Designing a minibinder against a bacterial nitroreductase

The surface covered by the binder is made of helices with loops alongside, and it mixes small and hydrophobic side chains with charged ones. It belongs to a putative bacterial NAD(P)H nitroreductase. The binder is a helical miniprotein of 63 residues.

Target sequence: MQPPSIHQLIRTRRTIKPAQMDARPIDRDQIQTLLEDANWAPTHGLTEPWRFTVFLGDARKRLAQMLAQTYREITPPGEFKQNKFDSFAVNPTLAPLVIAIGMKRQPSKKISEIDEIAAVACAVQNIHLSATALGLGGFWSSNPAACSDAMRNFVGLGEEDRVLGLFYVGYPATDWPAGTRQPIADKVRWETE

Starting binder: MTFEELYEKLASFFRKMLRLYRGRPESRSLDFFLDVFETAYFIRGGSEADLPKAKELFKELAR

Here is the predicted structure of the unmutated complex.
């Protein structure tokens, strides 16, 4: 079987949420491949700001507890949603792999924070494409609990660093979903003169 | 919050997900779902004393 073209990979990548994943484990070698591909993302000034914390097995239960508790603590009482709390308590254990997406801010600050966030986003997209090539789906969740100071401390990052969310990875339990996009021409302005 | 209130709210969350997995060869086992449920049950403040009752009700839900 021939591998898909780069265009096929990019255009077939889909979000697969934890509730849509099946029970198949992800091999440690496959996880290594995802992370190595992430490490080849471009980064202004070669700061390589991505910091990944990998949650497997029972560590996902501690993540679920921390995430749900953080949601309760940071959410004003009138805005609290029980179904959100329950999703945070459940989702990390539904996915065979969860990766906290950290960004380490370089101390000199010569490279702007926007550039370092963008570099981490490139690394996450590499993970997404690499996962697609392995038959895996991903889901990047960036809710306030996942991006909180509590999460940053939980994964051992410093005060100027960030967590940009949680990336869930797993095999789809359903058919690979179809995707749509609005026309690219509506998002492009050509400057030729 | 009573056991009934805690269980019903949590069970409602799982009910939709369990419908999605019925009949799939790669579907998660009952034991898998029980482990996920038990984790969420304690996170919501469920007691160890009531856990056997909660698990029996969950098994019935998953049928």
């Amino acid at each position: 079987m021939q591998p898909p073209s780069i265009h096929q990979l990019i255009r077939t990548r889909r979000t697969i949420k934890p509730a849509q994943m099946d029970a198949r484990p992800i091999d440690r070698d496959q996880i290594q491949t995802l992370l190595e591909d992430a490490n080849w993302a471009p980064t202004h000034g070669l700061t390589e700001p991505w910091r990944f914390t990998v949650f497997l097995g029972d560590a996902r239960k501690r993540l679920a507890q921390m995430l749900a508790q953080t949601y309760r603590e940071i959410t004003p009482p009138g805005e609290f949603k029980q179904n959100k709390f329950d999703s945070f308590a459940v989702n990390p254990t539904l996915a065979p792999l969860v990766i906290a997406i950290g960004m380490k801010r370089q101390p000199s600050k010569k490279i702007s924070e926007i550039d370092e966030i963008a570099a981490v986003a490139c690394a996450v997209q590499n993970i997404h494409l690499s996962a697609t090539a392995l038959g895996l789906g991903g889901f990047w969740s960036s809710n306030p609990a996942a991006c909180s100071d509590a999460m940053r401390n939980f994964v051992g990052l410093g005060e100027e660093d960030r967590v940009l969310g949680l990336f869930y990875v797993g095999y789809p339990a359903t058919d690979w979903p179809a995707g749509t996009r609005q026309p690219i021409a509506d998002k492009v302005r050509w400057e030729t003169e | 919050m009573t056991f009934e209130e805690l269980y019903e709210k949590l069970a409602s969350f799982f009910r939709k997900m369990l419908r999605l997995y019925r009949g799939r060869p790669e579907s998660r086992s009952l034991d898998f779902f029980l482990d996920v449920f038990e984790t969420a049950y304690f996170i919501r403040g469920g007691s160890e004393a009531d856990l056997p009752k909660a698990k029996e009700l969950f098994k019935e839900l998953a049928r």

All structures here are computed, and every verdict on binding comes from a predicted interface score, with nothing measured. Each candidate is made from the best design so far, called the baseline, and compared with it.

The first candidate carries E26D, in the loop after the binder's first helix, where Glu26 only grazes the target's Asp22. Predicted binding is essentially unchanged, and the edit is not kept. The shorter Asp26 has no lasting target contact, so little seems to depend on this acid's reach.

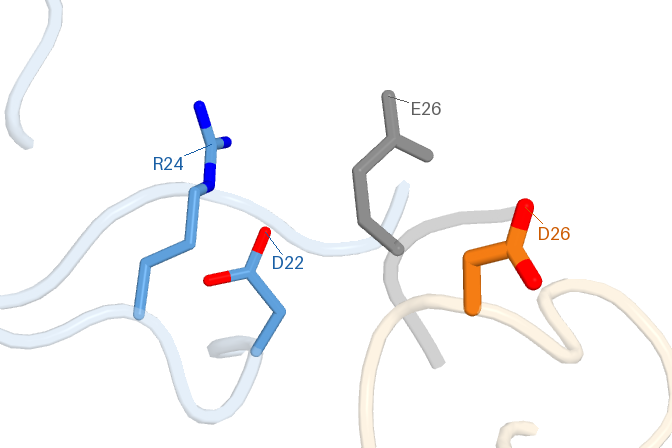
E26D near the target's Asp22 and Arg24, with the old side chain gray, the new one orange and target residues blue. In every panel, a dashed line is a polar contact in that particular model; the text counts only contacts that most of the models share.

In the same loop, R28I replaces an arginine that hydrogen-bonds to the backbone of the target's Pro18, Met21 and Leu94 and packs against Met21, Asp22, Ala23 and Leu94. The edit is computed to be strongly unfavorable. No reliable binding pose emerges, probably because isoleucine has neither the length nor the hydrogen-bond donors to reach that backbone.

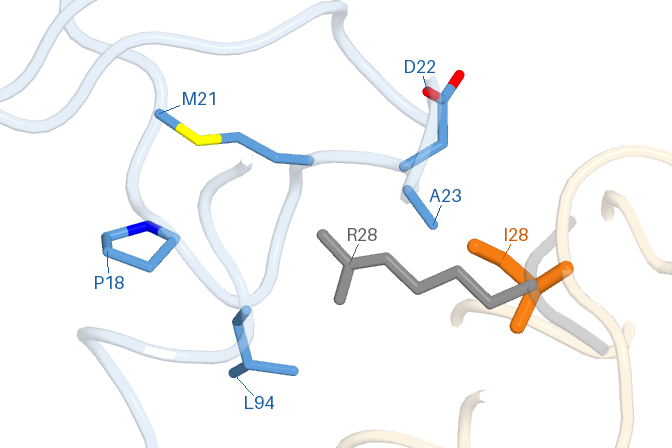
R28I with the target's Pro18, Met21, Asp22, Ala23 and Leu94.

R28Y changes that arginine again, together with I43M in the second helix, where Ile43 rests against the target's Ala64, Gln65, Phe85 and Ala89. Predicted binding is greatly reduced, and the binder's placement becomes uncertain. Tyrosine cannot reproduce arginine's spread of donors, which may be explanation enough, but methionine's share is unknown.

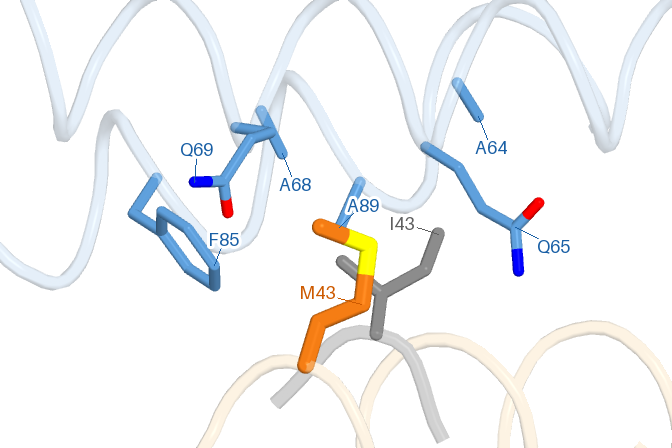
I43M with the target's Ala64, Gln65, Phe85 and Ala89.

The next candidate pairs K16F in the first helix with P25S in the loop. Neither old residue has a steady target contact. The pair is predicted to stabilize the complex greatly and becomes the baseline. The pose shifts, and Phe16 takes over the target's Asp86, Ser87 and Val90 from the binder's Phe13. Ser25 meets the target's Ala173, Met17 reaches Val90, and Leu20 settles on Val90 and Leu94. Better hydrophobic coverage is a plausible reason, although the credit cannot be divided between the edits.

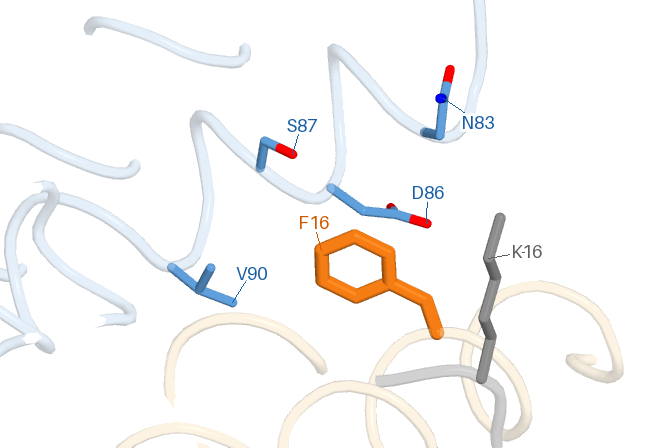
K16F near the target's Asp86, Ser87 and Val90, with the old binder laid onto the new pose.

R44K alters a second-helix arginine that packs on the target's Gln82 and Phe85 and forms a salt bridge with Asp86. This candidate is inferior by the score. Lysine keeps the salt bridge and Phe85 but lets go of Gln82. The binder's loop gains contact with the target's Ala23, while Met17 and Leu20 lose their hydrophobic packing. Charge alone appears insufficient, and arginine's longer, flatter end may help seat the helix.

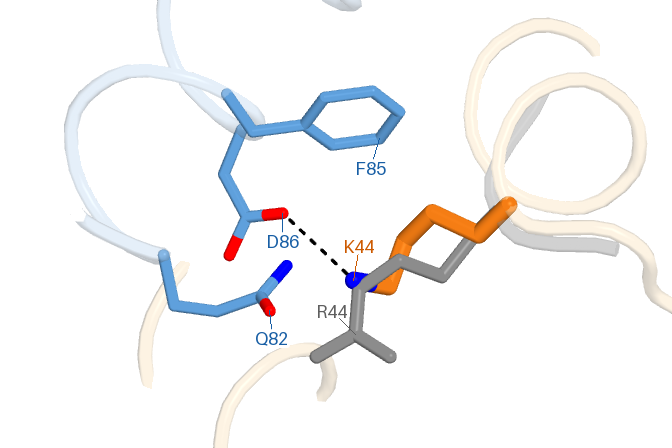
R44K with the target's Gln82, Phe85 and Asp86.

F13K changes a first-helix residue that now only brushes the target's Asp86. Predicted binding is sharply reduced. Lys13 packs on Asp86 and Ser87 and hydrogen-bonds to Ser87, but the pose moves and Phe16 loses its whole patch. New target contacts from the binder's Phe14 and Met17 evidently do not compensate. An added polar contact can be a poor trade if it displaces a well-seated ring.

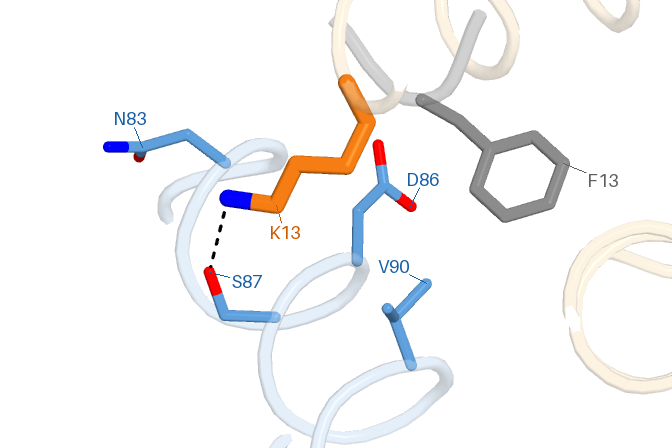
F13K near the target's Asp86, Ser87 and Val90, with the old binder laid onto the new pose.

F33Y adds a hydroxyl to a second-helix ring that has only marginal contact with the target's Leu94. The edit is computed to be favorable and joins the baseline. Tyr33 remains just as marginal, while Met17 loses the target's Val90 and Arg28 loses a hydrogen bond to the backbone of Ala19. The contacts do not explain the gain.

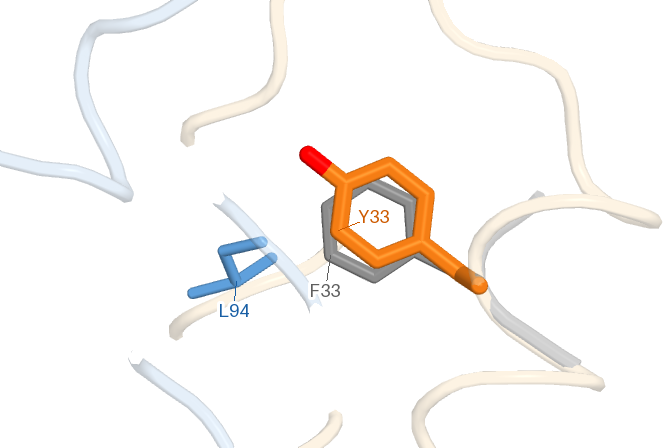
F33Y beside the target's Leu94.

I43V and R44M together change the binder's neighbors on the target's Phe85, one also touching Ala64, Gln65 and Ala89, the other Gln82 and Asp86. The combination is predicted to destabilize the complex severely, and no dependable pose is found. Valine offers less packing surface and methionine cannot form the salt bridge, so either or both could be responsible.

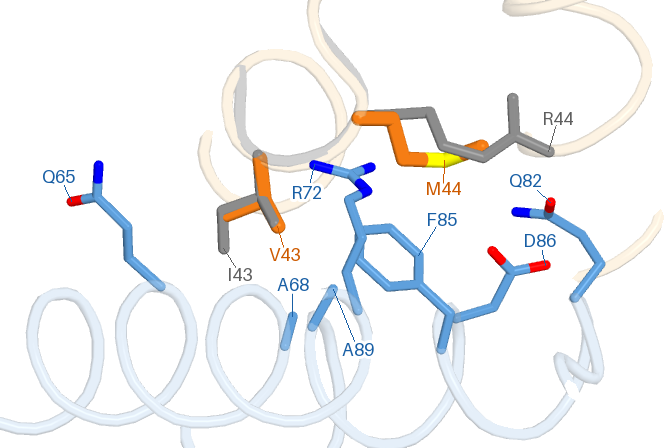
I43V and R44M with the target's Gln65, Gln82, Phe85, Asp86 and Ala89.

S12D places an acid in the first helix, where Ser12 lightly touches the target's Gln82 and Asp86. The candidate is about level by the score, and the baseline stands. Asp12 only skims Gln82, and is probably too peripheral for its charge to matter.

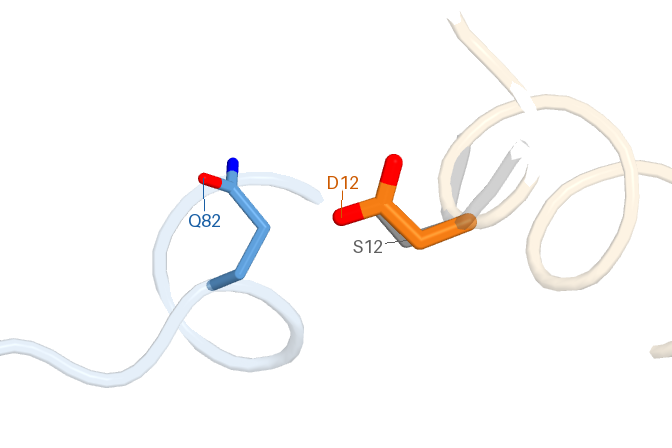
S12D beside the target's Gln82.

P52A lies in the binder's third helix, at a proline with no regular target contact. The edit is computed to be highly unfavorable. Ala52 also stays clear of the target, and the only addition is packing of the binder's Arg44 on Asp86. Proline may help set the binder's own shape, but the interface offers no explanation.

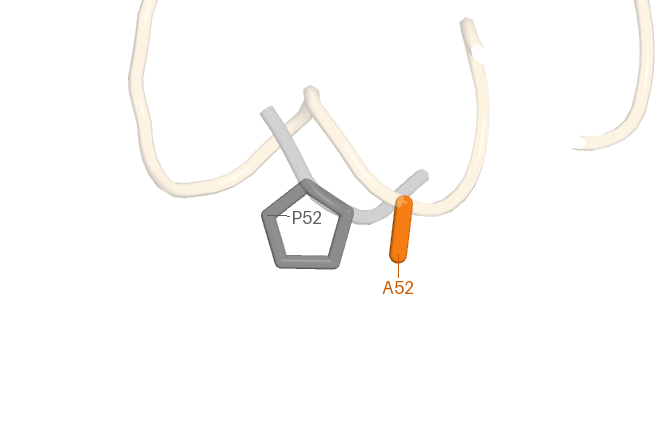
P52A, with no target residue close enough to be drawn.

R19E reverses a first-helix charge that has no steady target partner, and S27T changes a loop serine at the fringe of the target's Asp22 and Ala23. Predicted binding is about unchanged, so neither is retained. Glu19 stays out of contact, while Thr27 hydrogen-bonds to the backbone of Ala23. That bond may be worth little at the edge, or the edits may offset each other.

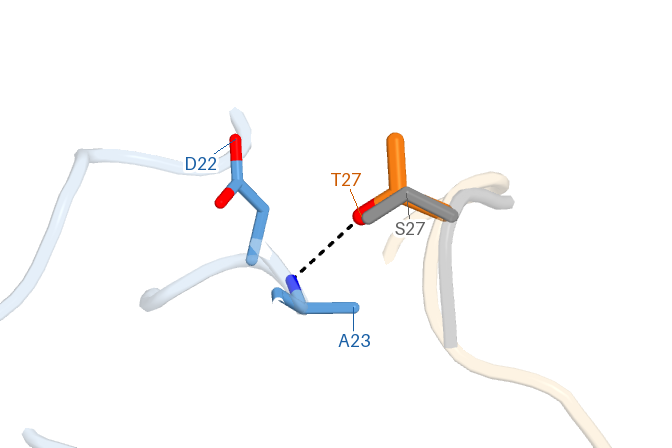
S27T with the target's Asp22 and Ala23.

A40R and R44Q both sit in the second helix. Ala40 packs on the target's Ala89, and Arg44 engages Gln82, Phe85 and Asp86. This candidate is far inferior by the score and cannot be placed with confidence. Arginine may crowd a close alanine-to-alanine fit, and glutamine gives up the salt bridge; their effects are not separated.

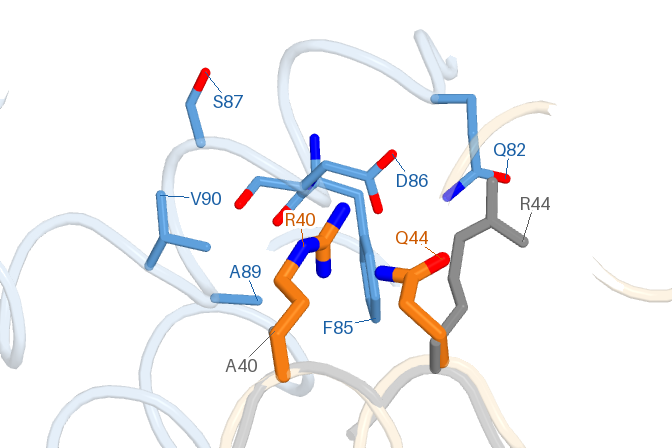
A40R and R44Q near the target's Gln82, Phe85, Asp86 and Ala89, with the variant laid onto the earlier design's pose.

L20F enlarges the first-helix residue lying on the target's Val90 and Leu94. Predicted binding is much reduced. Phe20 keeps both partners and adds Ala19, so lost contacts are not the explanation. The rigid ring perhaps fits less comfortably than leucine.

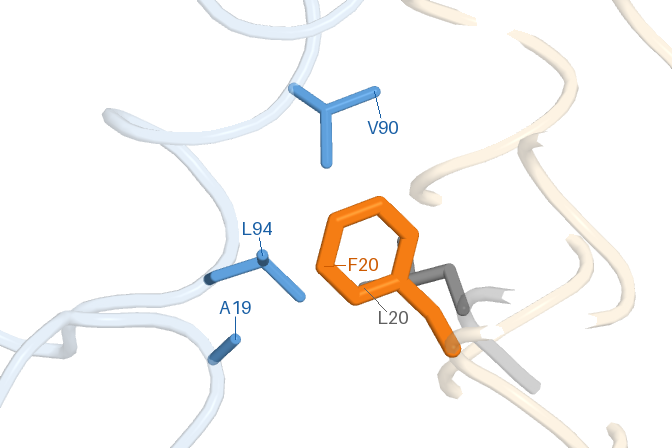
L20F with the target's Ala19, Val90 and Leu94.

T39V swaps a hydroxyl for a methyl in the second helix, where Thr39 packs on the target's Lys61. The edit is predicted to destabilize the complex. Val39 touches the same lysine and is similar in shape, which suggests that some polarity suits this charged neighbor.

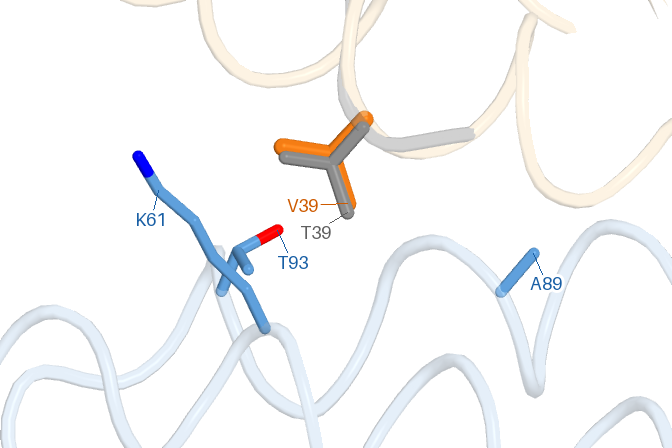
T39V with the target's Lys61, Ala89 and Thr93.

S12L and I43D combine a change at the rim, by the target's Gln82 and Asp86, with one at the isoleucine against Ala64, Gln65, Phe85 and Ala89. Together they are computed to be very unfavorable, leaving no trustworthy pose. Burying an acid on a largely nonpolar patch is the likelier cause, though Leu12 is not tested alone.

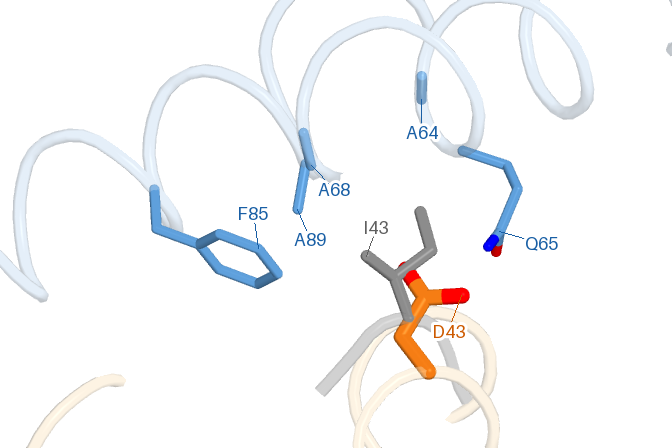
I43D near the target's Ala64, Gln65, Phe85 and Ala89, with the variant laid onto the earlier design's pose.

The best design overall carries K16F, P25S and F33Y. It is far superior to the start by the score, and its interface is predicted with confidence.

Final binder: MTFEELYEKLASFFRFMLRLYRGRSESRSLDFYLDVFETAYFIRGGSEADLPKAKELFKELAR

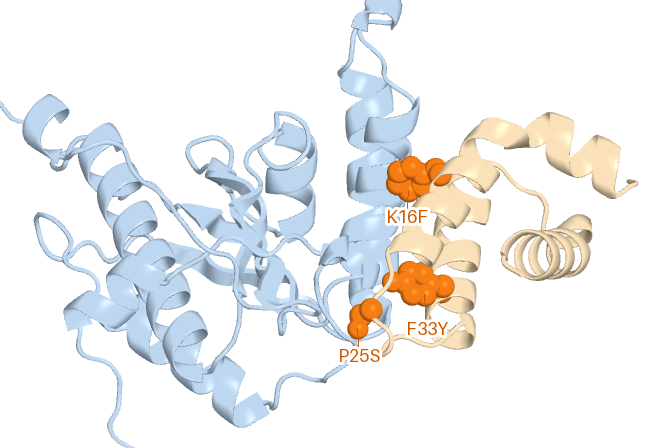
The final complex, with the target pale blue, the binder pale orange and side chains that differ from the start as orange spheres.

For this target, the predictions favor a hydrophobic center flanked by arginines. The binder's Phe16, Leu20, Phe32 and Val36 cover the area around the target's Val90 and Leu94, with leucine preferred to phenylalanine at position 20. On one side, Arg28 supplies long-reaching donors to the target's backbone, and Ser25 lies on Ala173. On the other, Arg44 combines packing on Gln82 and Phe85 with a salt bridge to Asp86, and lysine is an incomplete substitute.

The predictions also favor polar Thr39 beside the target's Lys61 and, for unclear reasons, Tyr33 and Pro52. Small Ala40 and hydrophobic Ile43 are sensible to keep near the target's Ala89 and Phe85, though each is edited only in pairs. The modelled results argue against replacing Arg28 or Arg44, putting lysine at position 13, or assuming that an extra contact means a better fit.